User: The target is a HicB-like antitoxin domain protein from Clostridia, and the binder is an antibody Fv. What site does it address?

Target sequence: MNKELNYYLNLTYSFNVRPDLDDGGYIVEFPDIRYCVGTGDTPEEAIGDAMIAKEEWIKAAYENQITIPEPGGSEDYNGRITLRIPKSLHRKIIETAKKEGVSANQFLNYLISTGIGKKDV

Starting design: VH: EVQLVQSGAEVKKPGSSVKVSCKASGGTFTDHYISWVRQAPGQGLEWMGGIDLEDGETNYAQKFQGRVTITADESTSTAYMELSSLRSEDTAVYYCARLRSWHSFRISWGQGTLVTVSS VL: NFMLTQPHSVSESPGKTVTISCTRSSGSIENHSAYWYQQRPGSAPTTVIYRNSLRPSGVPDRFSGSIDSSSNSASLTISGLKTEDEADYYCQSGDVIELIVVFGGGTKLTVL

The two are predicted to dock like this:
Amino acid sequence: MNKELNYYLNLTYSFNVRPDLDDGGYIVEFPDIRYCVGTGDTPEEAIGDAMIAKEEWIKAAYENQITIPEPGGSEDYNGRITLRIPKSLHRKIIETAKKEGVSANQFLNYLISTGIGKKDV
Amino acid sequence: EVQLVQSGAEVKKPGSSVKVSCKASGGTFTDHYISWVRQAPGQGLEWMGGIDLEDGETNYAQKFQGRVTITADESTSTAYMELSSLRSEDTAVYYCARLRSWHSFRISWGQGTLVTVSS
Amino acid sequence: NFMLTQPHSVSESPGKTVTISCTRSSGSIENHSAYWYQQRPGSAPTTVIYRNSLRPSGVPDRFSGSIDSSSNSASLTISGLKTEDEADYYCQSGDVIELIVVFGGGTKLTVL
């Protein structure tokens, strides 16, 4: 990560606002930042909460040298892929993730990121 | 309004396992995070772990890693917490809590399940 | 791995102000937020402060929260204490990257 923290804090991330039909109030989500969620009794409160969550996540990710996704170009990509893999590979992924104390999804993201980083493009 | 209904109290022997259920009624099941928190008599709250109901991803507190398994069954709108190798120190009330994310202040809590571990 | 440390108990008279501290042992508390819960006997906890200093609807404005980056701590302040404020209070923080949740040991507030 070669950019300063303020570069990321000043990026404009799109967000969605929707009513929370289950728990009442409103939910705000950022398509480009998984797990950054704001809630509140009004849309304004939910947006304010979401902006704080985004700032906190970016600061924590920067501090831990975690790649911060940038906005744009991802509107056609929701970050989800359906994989069909051999049963033996599926088992190895699950077992290895358990040994490492992480989720299977976290382990797969590590493997994919590492594999992409090793290739010449 | 969403309700979380947990399975009934259990009495277990040391070395056995317990599986507590948490059935969600009302609302959309898979668009949430279920967290499991326990509280021993006279003690504080202790987070055990949780599950993202959207993709089944779990996160566990280090203390319980290897002993706790959290799962969910979308078809019955039910989450489960299984704790193995029980000891007397595991005597506690076990709560499930439903969150939009771990940042959400709108927490739906189950009624709690007392698990007693004794000989 | 980190811990949240709270005083075991605090007491104060009605009408006075009490502050309950919560110190995070590692990682920046300001980058991971702090939350405060009230719990009365036999009941599940309820949120009184979220995202460091915000109050849910229905929580009186005499409840306030703050953080102090230099001591890596959060504080819950209750002014104008009422006998109904007598409860256990828990701070909670976590790791927004690892999605881990940690509670403090709890503080018993007595209003005398």

Reply: The site spans strands and loops rich in aspartate, plus a helix with both acidic and hydrophobic side chains. All structures and binding effects here are computed, not measured. Residues are numbered sequentially along each chain.

User: Does the heavy-chain D55L/E57Q variant gain or lose affinity for the target?

Reply: Neither; predicted affinity is about the same. In CDR-H2, D55 forms a salt bridge with target R34, while leucine simply rests against it. Heavy-chain E57 only grazes target Y35, whereas glutamine hydrogen-bonds to it. Heavy-chain E54 picks up a salt bridge to target R34, which may offset the lost one. The starting design stays.

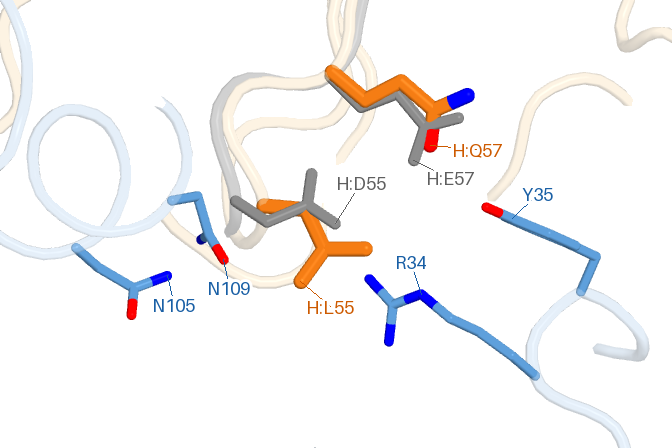
Heavy-chain D55L/E57Q near target R34 and Y35, with old side chains gray, new ones orange and target residues blue. Only one of the repeated predictions is pictured each time, with dashes for its possible hydrogen bonds; only those that persist from model to model count as bonds in the text.

User: Say what light-chain E30Y/R51Y does to the interaction.

Reply: It is predicted to loosen it. E30 in CDR-L1 hardly reaches target E56, but R51 in CDR-L2 bridges target D49 and E56 and lies against I52 and A53. Tyrosine cannot form those salt bridges, a plausible cause, although the variant has no reliable pose and two residues change together. Neither mutation is kept.

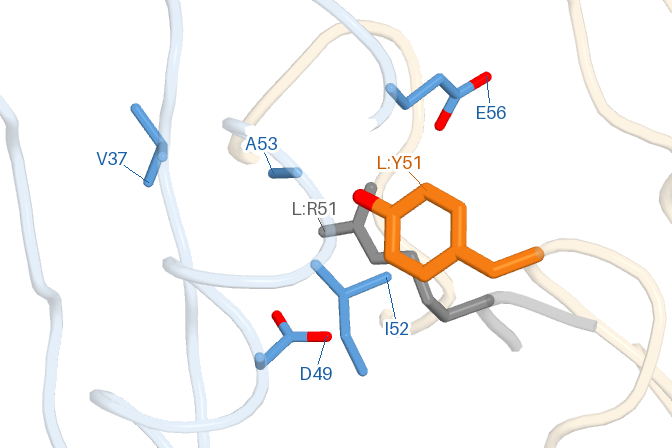
Light-chain R51Y with target D49, I52, A53 and E56.

User: Briefly, what is the binding consequence of heavy-chain R98S with light-chain R51T?

Reply: A large predicted decline. Heavy-chain R98 in CDR-H3 pairs with target D23, and light-chain R51 with target D49 and E56. Short, neutral replacements probably give up charge pairing on two separate acidic patches, though their contacts cannot be placed with confidence. The starting design stands.

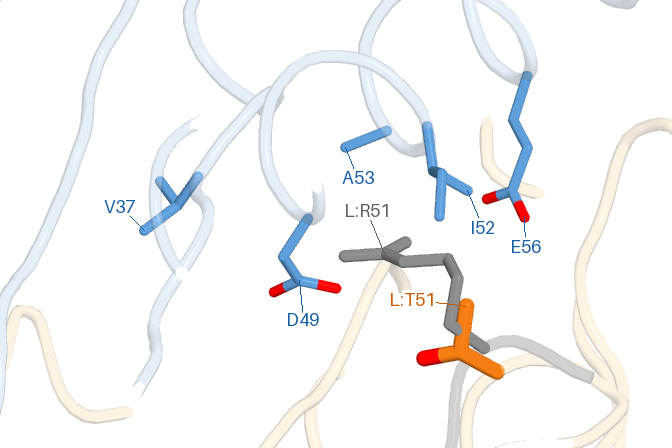
Light-chain R51T with target D49, I52, A53 and E56.

User: Does heavy-chain R98K with light-chain R51N gain or lose affinity?

Reply: It loses predicted affinity and is set aside. Lysine retains a positive charge that could serve target D23, while asparagine offers none to target D49 and E56. That retained charge might explain the milder loss than with serine and threonine, but both positions differ and the bound geometry is uncertain.

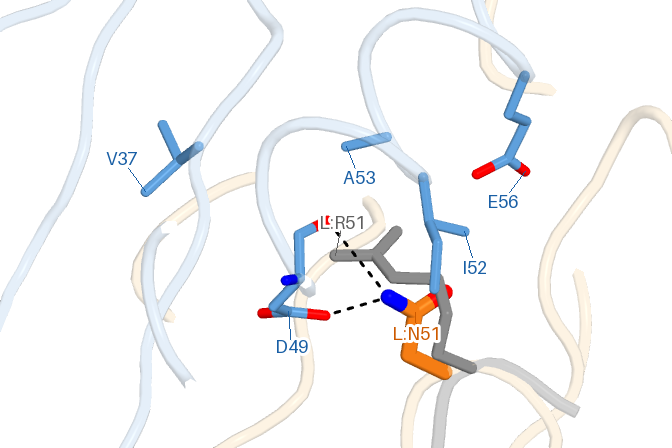
Light-chain R51N with target D49, I52, A53 and E56.

User: What does heavy-chain R100E with light-chain R51G do to the interaction?

Reply: It greatly loosens the modelled interaction. R100 in CDR-H3 bridges target D20 and D22 and touches I27, despite sitting near the like-charged target R18. Glutamate would likely be repelled by those aspartates, and glycine removes the light-chain side chain that grips the helix. No dependable pose emerges to apportion the loss, and both are dropped.

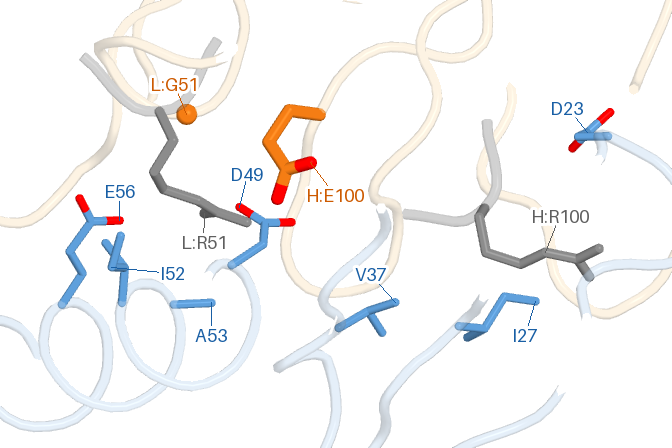
Heavy-chain R100E and light-chain R51G, overlaid on the earlier pose, with target D23, I27, D49 and E56.

User: Sum up the binding consequence of light-chain S33Y/I97L.

Reply: A steep computed decline. S33 in CDR-L1 hydrogen-bonds to target E56, and I97 in CDR-L3 nestles among target W57, A60, A61 and I66. Tyrosine may be too bulky for the serine's place, or leucine's different branching may fit the hydrophobic patch poorly. With the pose unresolved, either remains possible. The starting design stays.

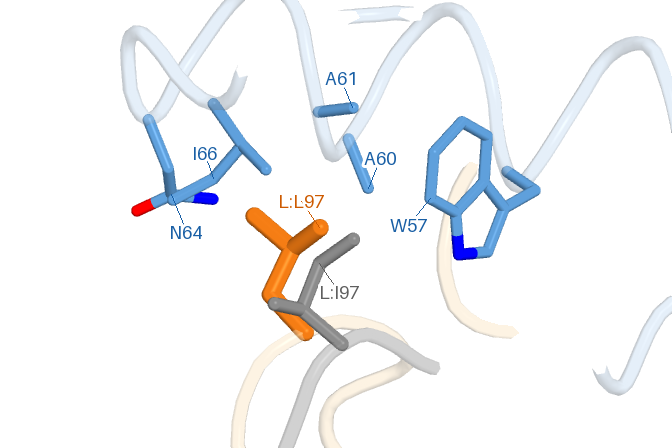
Light-chain I97L, overlaid on the earlier pose, with target W57, A60, A61 and I66.

User: Tell me whether heavy-chain F105A with light-chain S57T gains or loses affinity.

Reply: Neither; expected affinity is essentially unchanged. F105 in CDR-H3 covers target T39 and G40, while alanine makes no lasting contact. Heavy-chain R106 now leans on target T39, perhaps compensating. In CDR-L2, threonine keeps serine's hydroxyl and its hydrogen bond to target D41. The phenyl ring seems dispensable, but the variant is not carried forward.

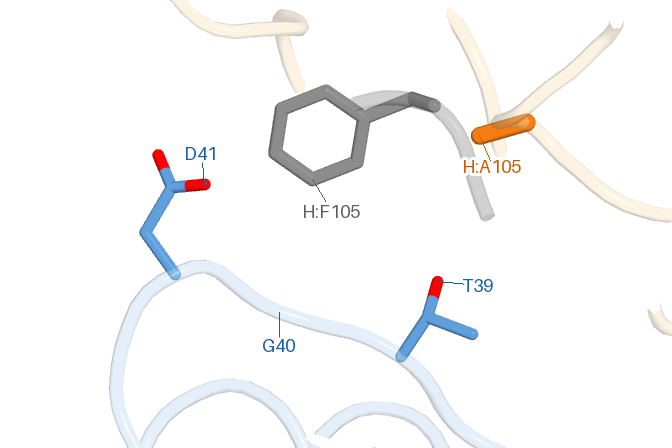
Heavy-chain F105A with target T39, G40 and D41.

User: How does heavy-chain R100T with light-chain N31K affect the interaction?

Reply: It loosens it in the prediction. Threonine lacks the charge and reach that heavy-chain R100 brings to target D20 and D22. N31 in CDR-L1 hydrogen-bonds to target E63 and contacts K59 and A60, so lysine there could meet a like charge as well as an opposite one. The new contacts are uncertain, and neither mutation is retained.

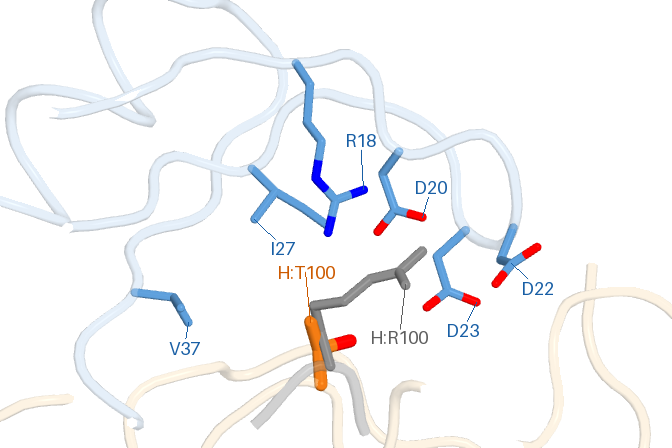
Heavy-chain R100T with target R18, D20, D22, D23 and I27.

User: What follows from heavy-chain R98N?

Reply: A large decline in predicted binding, attributable here to a single mutation. Asparagine is shorter than arginine and neutral, so it cannot preserve the salt bridge to target D23. The variant has no trustworthy pose, but the result suggests this charge pair is an anchor. R98 stays.

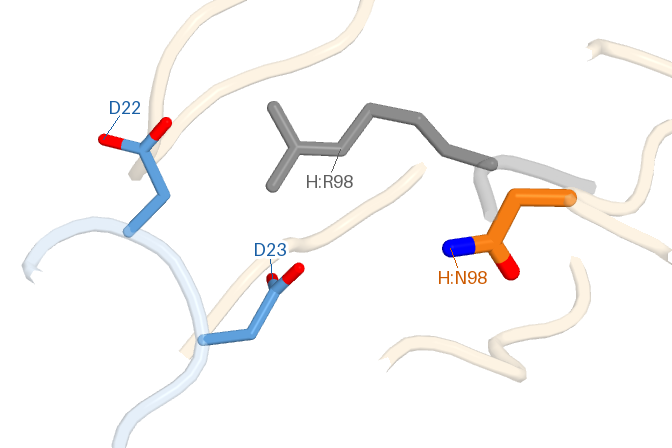
Heavy-chain R98N, overlaid on the earlier pose, with target D22 and D23.

User: Does heavy-chain F105H with light-chain L54F gain or lose affinity?

Reply: It gains predicted affinity and becomes the best design so far. In CDR-L2, L54 only brushes target I52, whereas the larger phenylalanine packs against it. Heavy-chain H105 keeps contact with target T39 but not G40, whose backbone now hydrogen-bonds to heavy-chain R106. Light-chain R51 adds packing against target D49, while heavy-chain D52 loses its salt bridge to target R34. Fuller hydrophobic cover of the helix may help, though neither mutation is isolated.

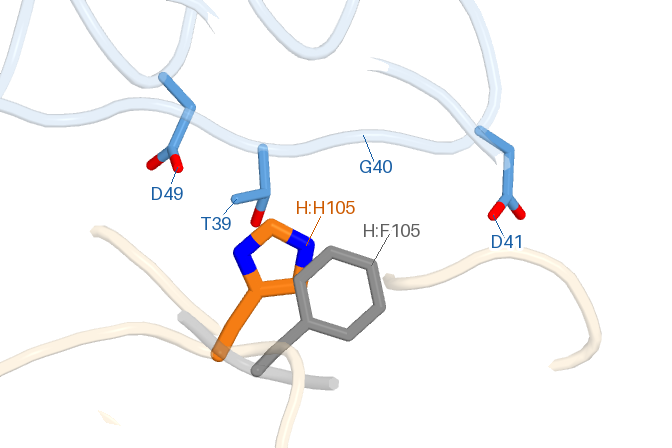
Heavy-chain F105H with target T39, G40, D41 and D49.

User: Say what adding light-chain I29L/L99R does to the interaction.

Reply: It tightens the modelled interaction, and both mutations join the best design so far. Position 29 in CDR-L1 has no persistent target contact with either side chain. In CDR-L3, arginine lies against target Y35 as leucine did. Arginine could favor the aromatic ring or the generally acidic surface, but the contacts do not explain the gain or assign it to either mutation.

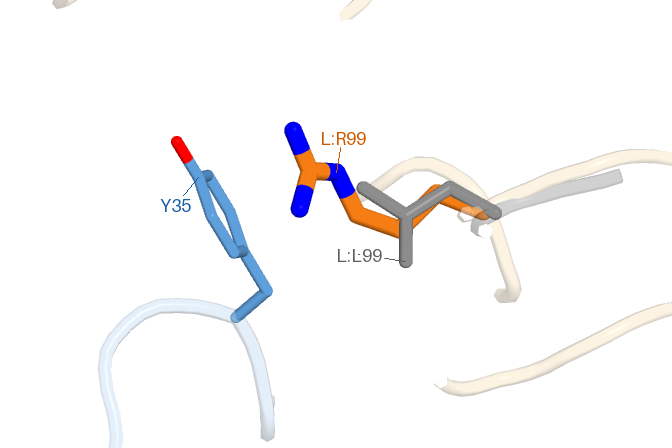
Light-chain L99R with target Y35.

User: Briefly describe the binding consequence of heavy-chain E57Q with light-chain R99E.

Reply: A predicted decline. Light-chain E99 scarcely meets target Y35, where arginine packed, and heavy-chain Q57 loses glutamate's faint contact with that residue. Hydrogen bonds also vanish from heavy-chain D55 to target Y35 and from heavy-chain H103 to the target V37 backbone. Since E57Q was tolerated earlier in a different pairing, the charge reversal is the likelier cause. Neither is kept.

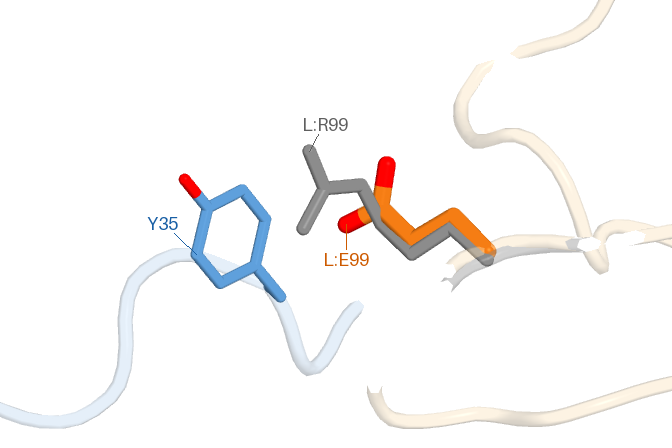
Light-chain R99E with target Y35, the old binder overlaid on the new pose.

User: Is affinity gained or lost with heavy-chain H105T and light-chain R51H?

Reply: Lost, by prediction. Heavy-chain H105 now only skims target T39 and D49, and threonine makes a hydrogen bond to T39. Light-chain H51 still contacts target D49, I52 and A53 and hydrogen-bonds to D49, but both of arginine's salt bridges disappear. Histidine is mostly neutral, suggesting that packing and hydrogen bonding do not replace charge here. The best design so far is unchanged.

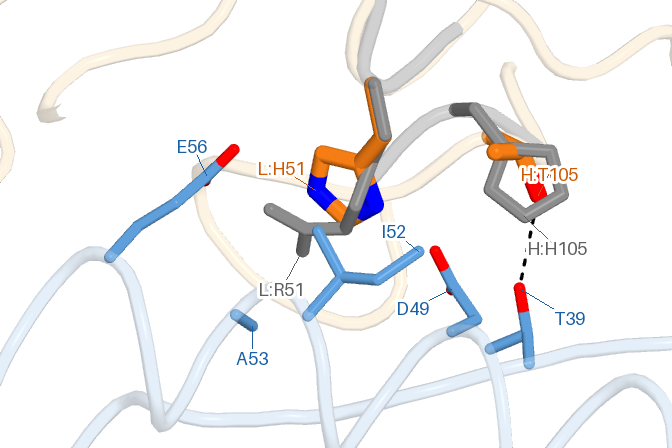
Light-chain R51H and heavy-chain H105T with target T39, D49, I52, A53 and E56.

User: What does heavy-chain H32A/R98E do to the interaction?

Reply: It is expected to loosen it severely. H32 in CDR-H1 touches and hydrogen-bonds to target D22, a bond alanine's side chain cannot make. R98E would set an acid opposite target D23. The variant cannot be positioned reliably, but the loss agrees with heavy-chain R98N; the share due to H32A is unknown. Both are discarded.

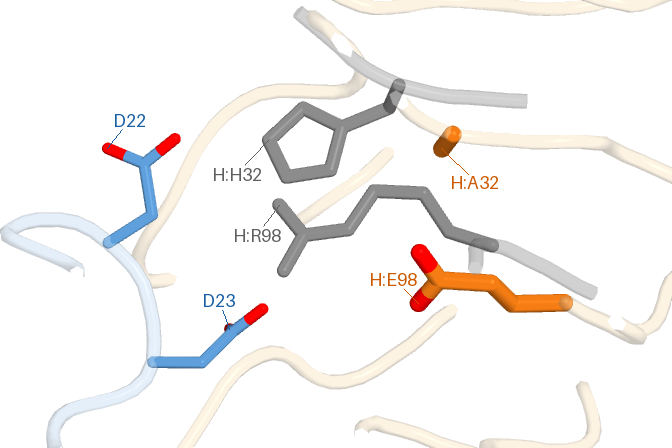
Heavy-chain H32A/R98E, overlaid on the earlier pose, with target D22 and D23.

User: Sum up the binding consequence of heavy-chain H103N.

Reply: A predicted improvement, making this the best design so far. H103 in CDR-H3 hydrogen-bonds to the backbone of target Y35 and V37 and rests on V37, whereas asparagine has no stable target contact. The contacts therefore do not explain the gain. The smaller residue might ease strain in the loop, but that is conjecture.

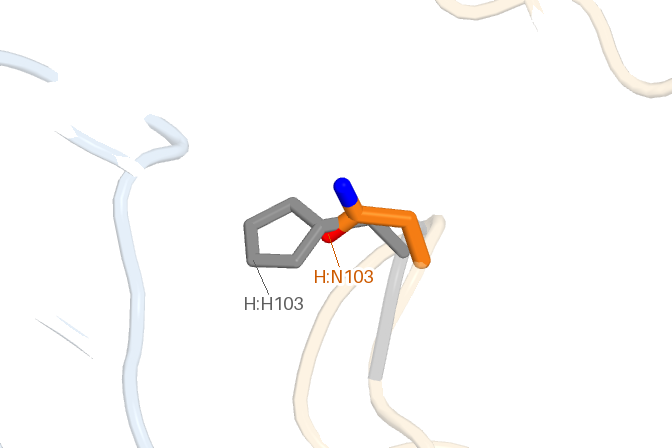
Heavy-chain H103N, with no target residue near enough to be drawn.

User: Does light-chain F54R gain or lose affinity?

Reply: Neither; computed affinity holds about level. Phenylalanine sits against target I52, while arginine instead contacts target G48 and hydrogen-bonds to the E45 backbone. Light-chain R51 loses its packing against target D49, and heavy-chain D73 gains a contact with target K98. This looks like an even trade, and F54 stays.

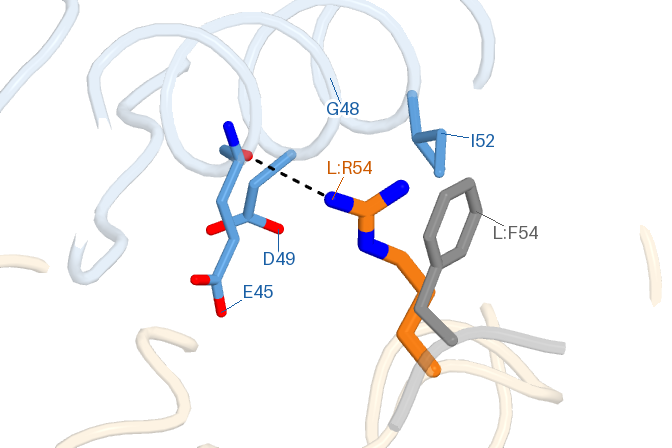
Light-chain F54R with target E45, G48, D49 and I52.

User: Which design is best overall?

Reply: The one carrying heavy-chain H103N/F105H and light-chain I29L/L54F/L99R. It is predicted to bind far better than the start, and its interface is modelled with confidence.

Final design: VH: EVQLVQSGAEVKKPGSSVKVSCKASGGTFTDHYISWVRQAPGQGLEWMGGIDLEDGETNYAQKFQGRVTITADESTSTAYMELSSLRSEDTAVYYCARLRSWNSHRISWGQGTLVTVSS VL: NFMLTQPHSVSESPGKTVTISCTRSSGSLENHSAYWYQQRPGSAPTTVIYRNSFRPSGVPDRFSGSIDSSSNSASLTISGLKTEDEADYYCQSGDVIERIVVFGGGTKLTVL

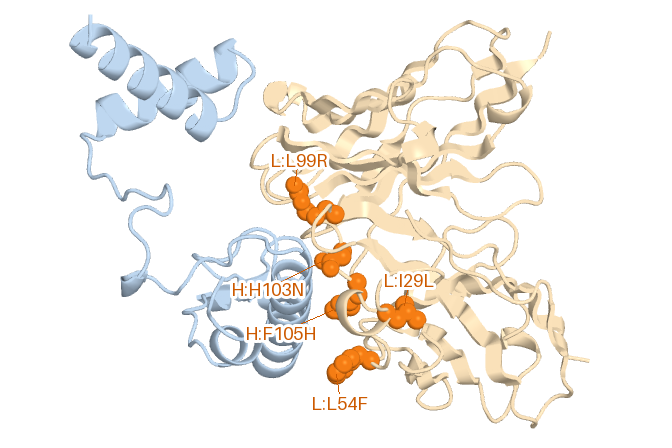
The whole final complex, with the target pale blue, the binder pale orange and side chains that differ from the start as orange spheres.

User: What does this target want from a binder?

Reply: The predictions favor long, positive side chains at its acidic patches: heavy-chain R98 against target D23, heavy-chain R100 against target D20, D22 and D23, and light-chain R51 between target D49 and E56. Every variant replacing one of these fares worse, though only R98 is changed alone.

Around them, the favored design keeps a small light-chain S33 at target E56 and a hydrophobic light-chain I97 by target W57. It places light-chain F54 on target I52, with arginine a comparable alternative, and light-chain R99 on target Y35; each arrives with a partner mutation. In the heavy chain, asparagine is preferred to histidine at 103, and 105 does not appear to need a large ring.

The predictions argue against neutralizing or reversing the three anchoring arginines, putting an acid at light-chain 99, or combining added bulk at light-chain 33 with altered branching at 97.